The target is a COQ10 (coenzyme Q-binding protein) START domain-containing protein from rosids.

Target sequence: MRGDDLSYDGTYRFNFEGEDGIFIEIKKLGTNSRRIRSKIAVNASLDTIWNILTDYEKLADFIPGLAVSKLIDKKDKFARLYQIGQQNLPFGLKFNAKAILDCFEKDIEAFASGKKRDIEFKMAEGDFQFFEGKWSIEQVDKPRPEDGDFSLAQEFETTLSYFVDVKPKLWLPVHLVEGRLCKGIRTNLSCIREEAQKVIHNTLNTQ

Starting binder: MTKSEEAQEIFKEIMKIYEELKEAGNEEEIKELLLSNILFFKAAFAKASKSEVEFRKRVLEIIRDLEKLL

Modelled complex:
Amino acid sequence: MRGDDLSYDGTYRFNFEGEDGIFIEIKKLGTNSRRIRSKIAVNASLDTIWNILTDYEKLADFIPGLAVSKLIDKKDKFARLYQIGQQNLPFGLKFNAKAILDCFEKDIEAFASGKKRDIEFKMAEGDFQFFEGKWSIEQVDKPRPEDGDFSLAQEFETTLSYFVDVKPKLWLPVHLVEGRLCKGIRTNLSCIREEAQKVIHNTLNTQ
Amino acid sequence: MTKSEEAQEIFKEIMKIYEELKEAGNEEEIKELLLSNILFFKAAFAKASKSEVEFRKRVLEIIRDLEKLL
Repeated sequence: MRGDDLSYDGTYRFNFEGEDGIFIEIKKLGTNSRRIRSKIAVNASLDTIWNILTDYEKLADFIPGLAVSKLIDKKDKFARLYQIGQQNLPFGLKFNAKAILDCFEKDIEAFASGKKRDIEFKMAEGDFQFFEGKWSIEQVDKPRPEDGDFSLAQEFETTLSYFVDVKPKLWLPVHLVEGRLCKGIRTNLSCIREEAQKVIHNTLNTQ
Repeated sequence: MTKSEEAQEIFKEIMKIYEELKEAGNEEEIKELLLSNILFFKAAFAKASKSEVEFRKRVLEIIRDLEKLL
């Protein structure tokens, strides 16, 4: 399915699947609150994407919507970040949203056909009433082509998913600006995909 | 879509949400909605070029209409 689905379960869905293969779904949780589910295919292993996402202070180097990402504390599988996100508003305006974000790095979940790893996050303090969700990386083994040798069995598909429940303190009509929100998410996901390719390329060049 | 038309569409959505909040009796959220969007449109007015006469006029009308609801 192309991801242009209208909701059939009573939830409000808004699909922005475009030419870049990025799926975005928005569900209304309340008048000024939304649940956003998004995903992108990335030509990289789970471990590559994990290392990119958990290199927290470098996130702002390649994620355009993230102006600041500083590590306040790191303990085992917990990280506390100070982040400033930049949102585009209509008429050329911009808004900076500040957050103290608690990240919880989960263990790999293995399946028969692949593996998955999540980073859950929740705002402790900031410019939202609530801001919480997760990054989810799923690597699924692909079946060997019928006419290929099993050296092709190394093929896999990796999906990066981003989920967030959000209610800003600054009250803007999220419904009307959802197109700009989706464009921002598309851009951030695309930049993570590009960063994964750069990391792979640099690794090959240093070997 | 022109900037004036976009401003009008945003105003319509604000009024829809205002009516939903009013029906629900959410007085604090109504105040937050109105103040936040008054500030937004004031910033839009300040950023707009003086040559954008139609847009600037529409934004001022919206600000006035929102302020009446406070």

Every structure and every statement about binding here comes from prediction, and none from measurement.

## Variant 1: S36→Y

Binder S36, on helix 2, lies against target L170 and W171 and hydrogen-bonds to the W171 backbone. Carrying S36→Y, the modelled complex appears about as stable as the starting design, which remains the template, the best design so far. Tyrosine meets the same two residues without the hydrogen bond, and binder E29 loses its salt bridge to target K167. The ring's larger surface may offset these losses.

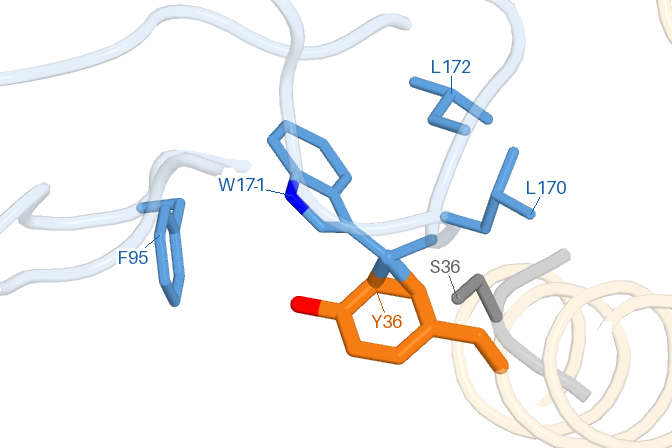
S36→Y, with the old side chain in gray, the new in orange, and target F95, L170, W171 and L172 in blue. Dashes in these pictures mark polar contacts in a single prediction; the discussion ignores those that don't recur across predictions.

## Variant 2: F41→S

Binder F41, on helix 2, only grazes target F91. F41→S makes predicted binding much weaker. No reliable pose emerges, and so slight a contact hardly explains the loss. The ring may instead support the binder's own helical core.

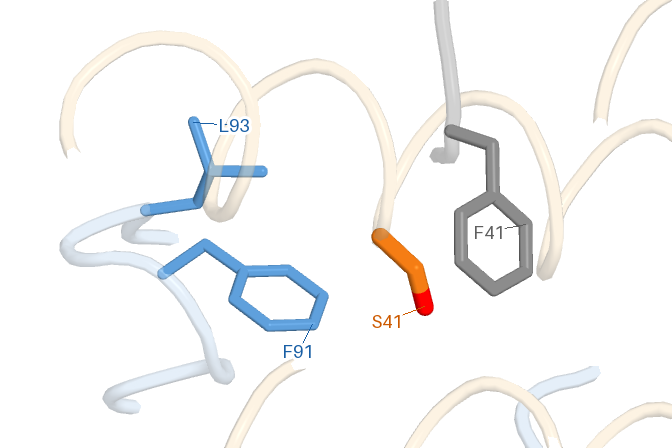
F41→S laid onto the template's pose, with target F91 and L93.

## Variant 3: R58→K

Binder R58, on helix 3, has no persistent contact with the target. With R58→K, predicted affinity stays about level. Lysine also stays clear of the target and keeps the positive charge, which probably explains the tolerance.

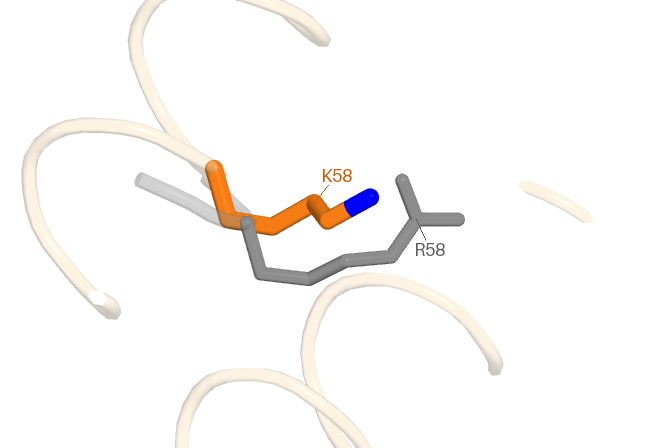
R58→K, with no target residue near enough to draw.

## Variant 4: I17→E

Binder I17, on helix 1, rests against target T31, W171 and P173. Carrying I17→E, the modelled complex appears more stable, and this variant becomes the template. The glutamate forms a salt bridge with target K28 and a hydrogen bond with T31, suggesting that this polar edge suits an acid better than a hydrocarbon.

The pose also shifts. Binder E29 now bonds to the backbone of target T31, while binder E32 takes over the salt bridge to target K167 and touches N32. Binder E13 and I14 leave target H175 and P173, respectively. Part of the gain may lie in this rearrangement.

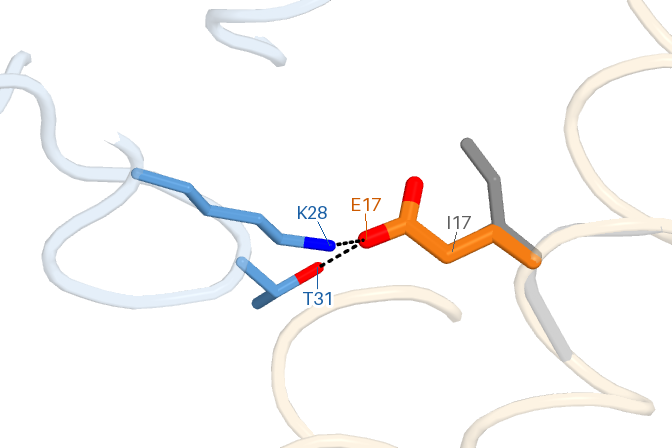
I17→E with target K28 and T31, the old binder laid onto the new pose.

## Variant 5: E29→H

Binder E29, on helix 2, touches target T31 and hydrogen-bonds to its backbone. E29→H is predicted to make binding much weaker. Histidine keeps the contact but not the bond. That bond need not be the whole cause, since losing a negative charge near the target's lysines may also matter.

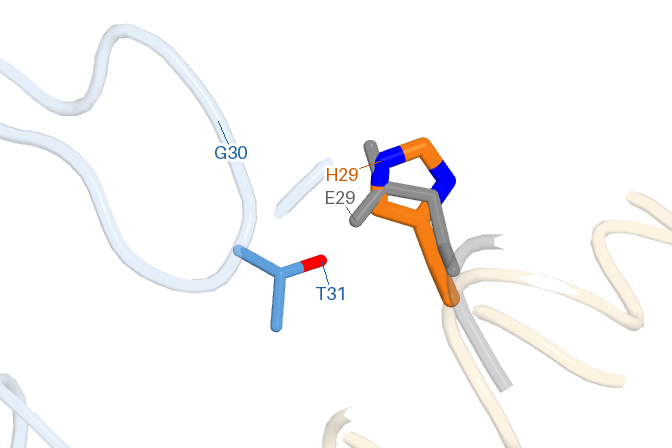
E29→H beside target G30 and T31.

## Variant 6: S36→F

In the shifted pose, binder S36 sits against target L170 and P173. With S36→F, affinity is expected to decrease. The ring reaches target W171, L172 and P173, and binder E32 and L33 also meet W171. However, binder E29 loses its backbone bond to target T31, and binder E32 and L35 part from target N32 and L170. This pose seems to accommodate a ring less readily than the starting one.

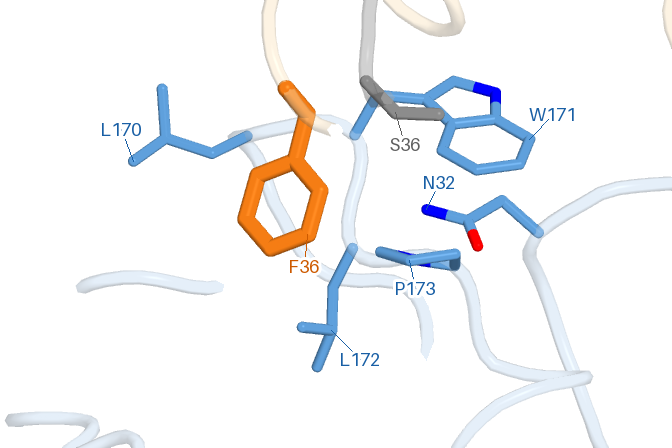
S36→F among target N32, L170, W171, L172 and P173.

## Variant 7: L33→Y

Binder L33, on helix 2, contacts target T31. Carrying L33→Y, the modelled complex appears about as stable as the template, so the change is not kept. Tyrosine adds a contact with target H175, and binder S36 gains a bond to the target L170 backbone, but binder E29 loses its bond to the target T31 backbone. Gains and losses plausibly cancel.

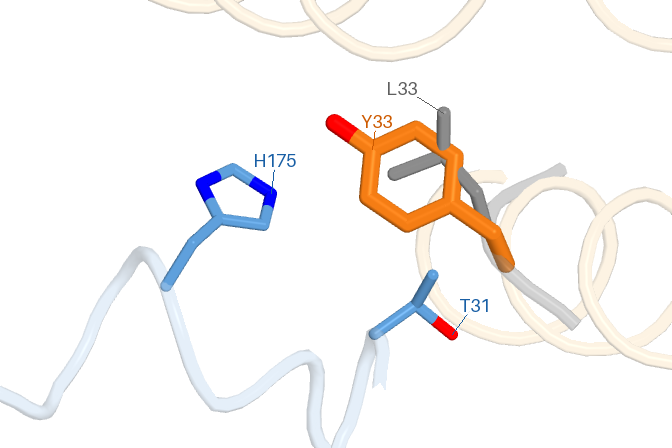
L33→Y with target T31 and H175.

## Variant 8: F40→Y

Binder F40, on helix 2, occupies a hydrophobic patch formed by target L89, P90, F91, L93, P173 and L176. F40→Y makes predicted binding stronger, and the template now carries I17→E + F40→Y.

Tyrosine retains most of this packing, adds target W171 and L172, and hydrogen-bonds to the backbone of P90. Elsewhere, binder I14 meets target H175 and binder S36 bonds to the target L170 backbone. The likely advantage is that the hydroxyl finds a backbone partner while the ring still fills the nonpolar site.

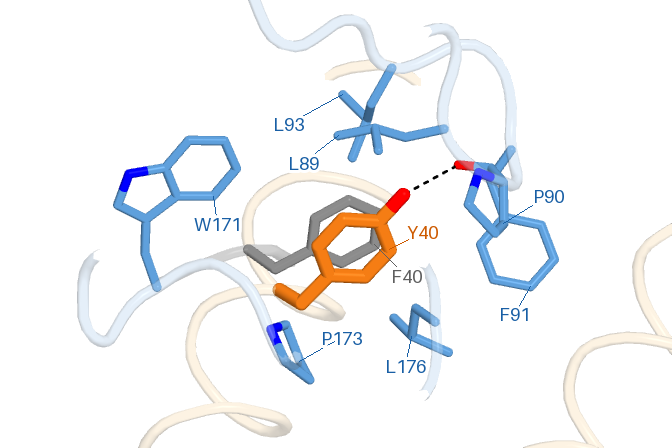
F40→Y among target L89, P90, F91, L93, W171, P173 and L176.

## Variant 9: F55→Y

Binder F55, on helix 3, leans on target F91. With F55→Y, computed affinity decreases. Tyrosine still touches that residue, but binder K3 no longer does. Unlike the hydroxyl at position 40, this one gains no hydrogen bond to the target and may disturb the nearby packing.

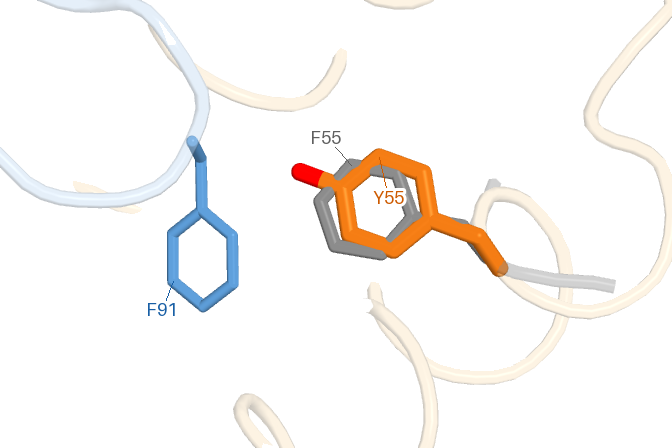
F55→Y beside target F91.

## Variant 10: A7→E

Binder A7, on helix 1, also adjoins target F91. Carrying A7→E, the modelled complex appears less stable than the template. Glutamate keeps the contact, while binder K3 again loses its own. A longer, charged side chain is probably ill suited to close quarters with a nonpolar ring.

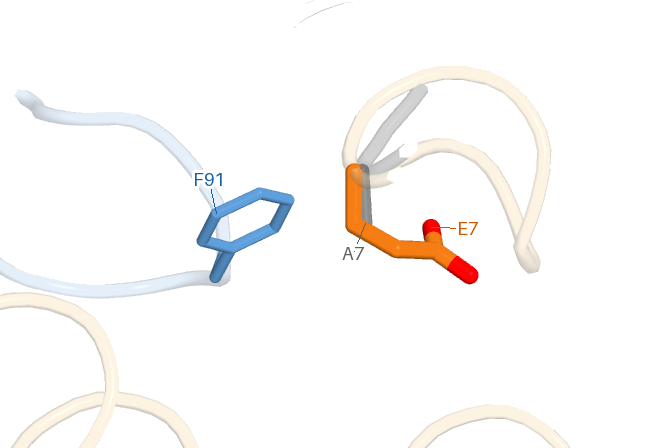
A7→E next to target F91.

## Variant 11: E61→K

Binder E61, on helix 3, makes no lasting contact with the target. E61→K makes little difference to predicted binding and is not retained. Lysine finds no partner either, so the charge reversal is presumably too remote to matter.

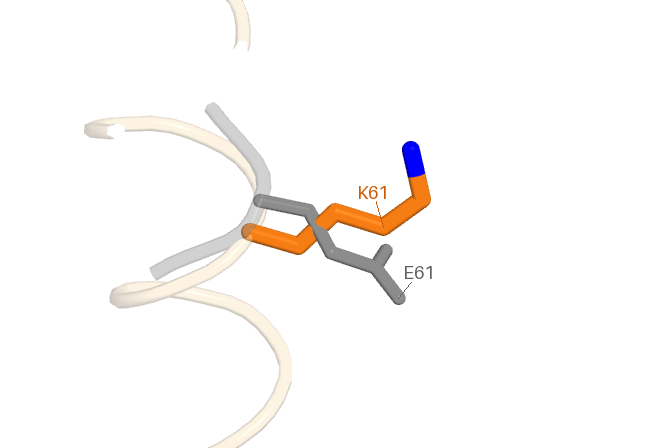
E61→K, with no target residue within drawing range.

## Variant 12: N37→L

Binder N37, on helix 2, touches target P173 and H175 and hydrogen-bonds to the latter. With N37→L, affinity is expected to fall sharply. Leucine reaches only P173. Binder I14 also loses target H175, binder E29 stops packing against target T31, and the salt bridge from binder E32 to target K167 breaks. Because the two side chains are similar in size, the amide's hydrogen bond seems to be what holds this region in register.

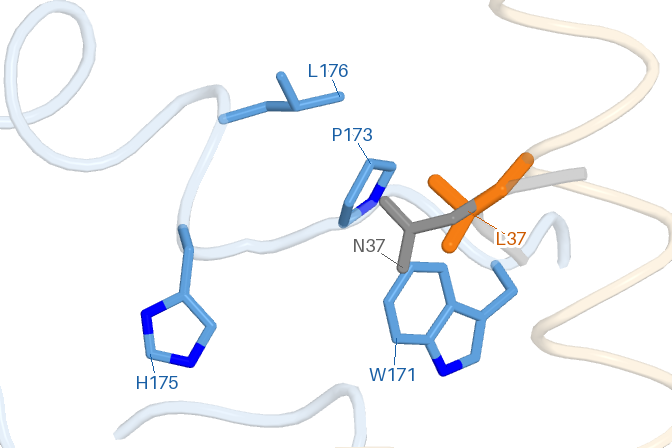
N37→L with target W171, P173, H175 and L176.

## Variant 13: S36→L

Binder S36 now bonds to the backbone of target L170 while touching L170 and P173. Carrying S36→L, the modelled complex appears far less stable than the template. Leucine adds contacts with target N32 and W171 but cannot form the bond, and binder L39 and Y40 lose target L170 and W171, respectively. Its bulk may push the target loop away from these neighbors.

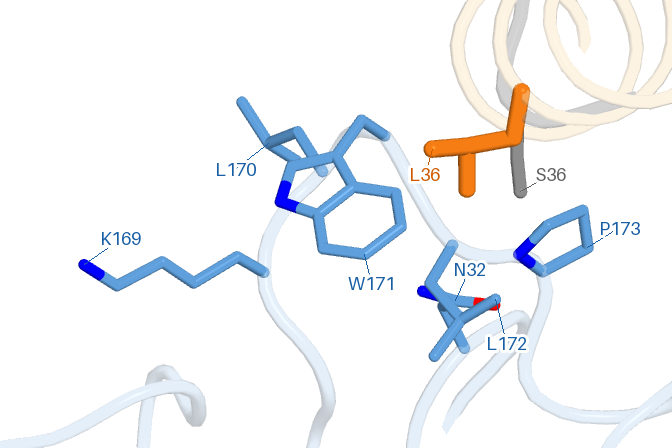
S36→L among target N32 and K169 through P173.

## Variant 14: S36→Q

A longer polar residue replaces the same binder serine, which bonds to target L170 and touches P173. S36→Q makes predicted binding much weaker. Glutamine preserves the backbone bond and reaches target N32, yet binder L39 and Y40 lose the same contacts as with leucine. This points to size, more than polarity, as the constraint in this pose.

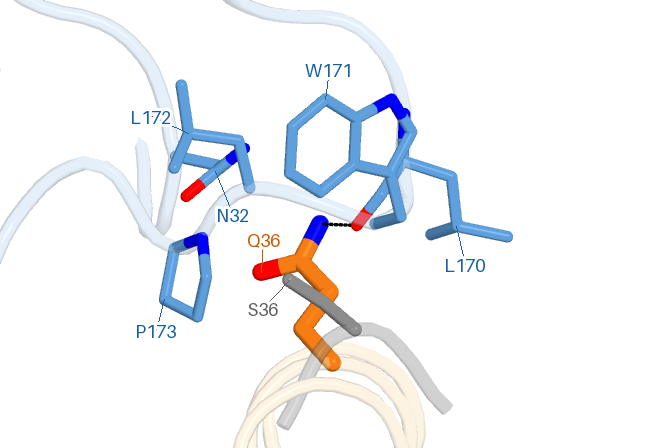
S36→Q with target N32 and L170 through P173.

## Variant 15: A7→Y

Binder A7 presents only a methyl group to target F91. With A7→Y, predicted affinity drops steeply. Tyrosine still touches F91, and the contacts alone do not account for the drop. Taken with A7→E, the result suggests that there is little room here.

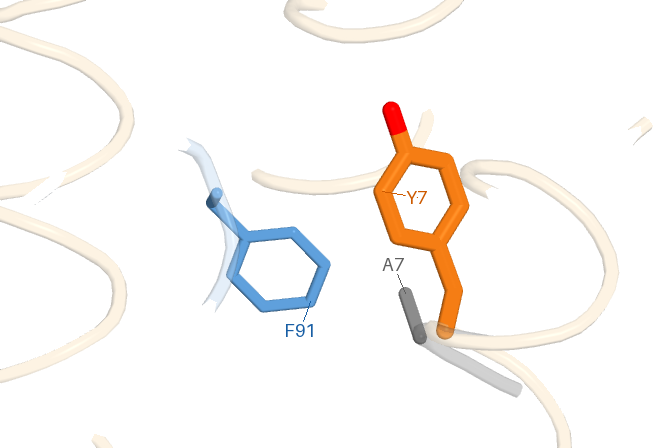
A7→Y beside target F91.

## Variant 16: E13→V

Binder E13, on helix 1, forms a salt bridge with target R2. Carrying E13→V, the modelled complex appears about as stable as the template, which stays unchanged. Valine merely brushes target H175, and binder S36 and Y40 lose target P173 and W171, respectively. The salt bridge probably contributes little, as is common for charge pairs exposed to water.

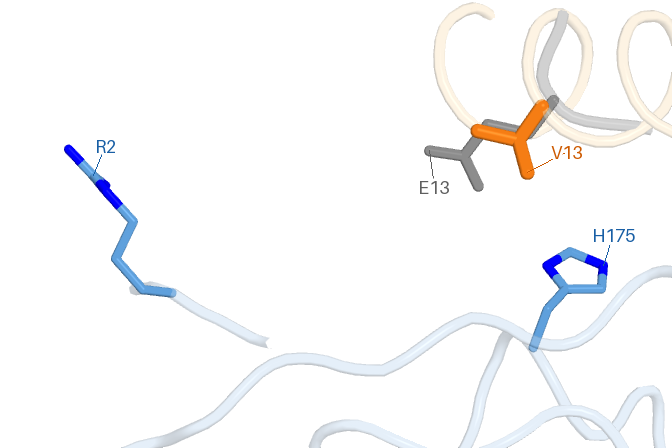
E13→V with target R2 and H175.

## Variant 17: E13→H

Histidine replaces binder E13, the partner of target R2. E13→H leaves predicted binding much the same and is not adopted. The ring lies against target Y8 and H175, and the salt bridge is gone. With acidic, aliphatic and aromatic residues faring alike, this position appears permissive.

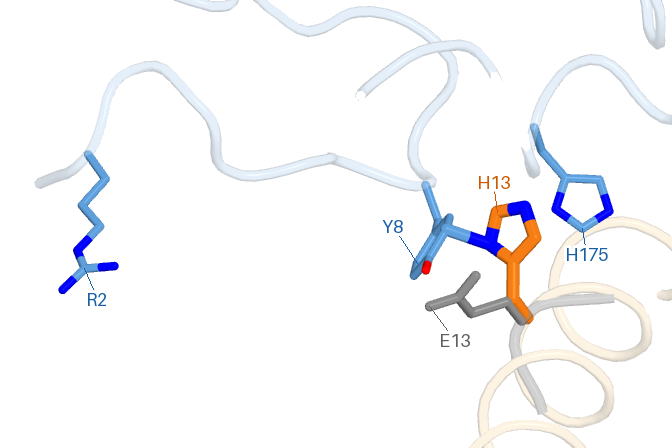
E13→H with target R2, Y8 and H175.

## Variant 18: F55→I

Binder F55 sets its aromatic ring against target F91. With F55→I, affinity is expected to decrease. Isoleucine maintains the contact, but binder K3 loses its own, as it does with F55→Y. Phenylalanine's particular shape, beyond its hydrophobicity, seems to organize this cluster.

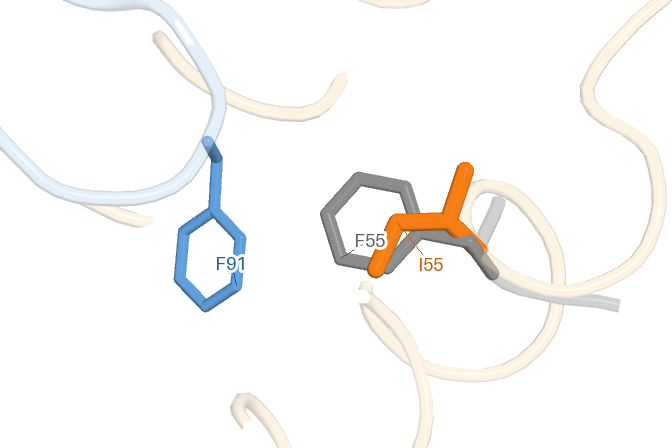
F55→I next to target F91.

## What the predictions favor

The best design carries I17→E + F40→Y. Its interface is confidently modelled, and it is predicted to bind far better than the starting binder.

Final binder: MTKSEEAQEIFKEIMKEYEELKEAGNEEEIKELLLSNILYFKAAFAKASKSEVEFRKRVLEIIRDLEKLL

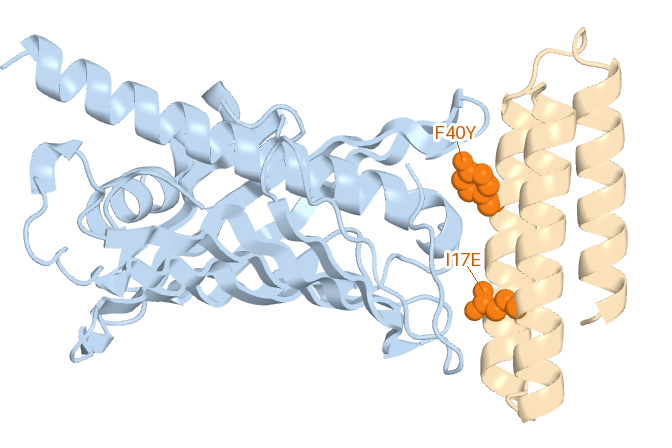
The final complex, with the target in pale blue, the binder in pale orange, and the side chains from I17→E + F40→Y as orange spheres.

The predictions favor a binder that encloses target F91 and fills the adjoining hydrophobic patch. Binder Y40 is central, combining aromatic packing with a hydrogen bond to the target P90 backbone. Around target F91, the preferred binder residues are a small alanine at position 7 and phenylalanines at 41 and 55, with F41 perhaps acting mainly through the fold.

Beside this cluster, the favored contacts are polar. Binder position 36 suits a small serine that bonds to the backbone of target L170, and position 37 an amide that bonds to target H175. Binder glutamates at 17 and 29 engage target K28 and T31, while binder E32, which no variant tests, pairs with target K167. Binder positions 13, 58 and 61 tolerate the changes tried.

The predictions disfavor enlarging binder position 7 or, in the final pose, position 36, as well as replacing E29 with histidine, N37 with leucine, F41 with serine, or F55 with tyrosine or isoleucine. A side chain that touches more of this target is best avoided if it displaces the contacts of its neighbors.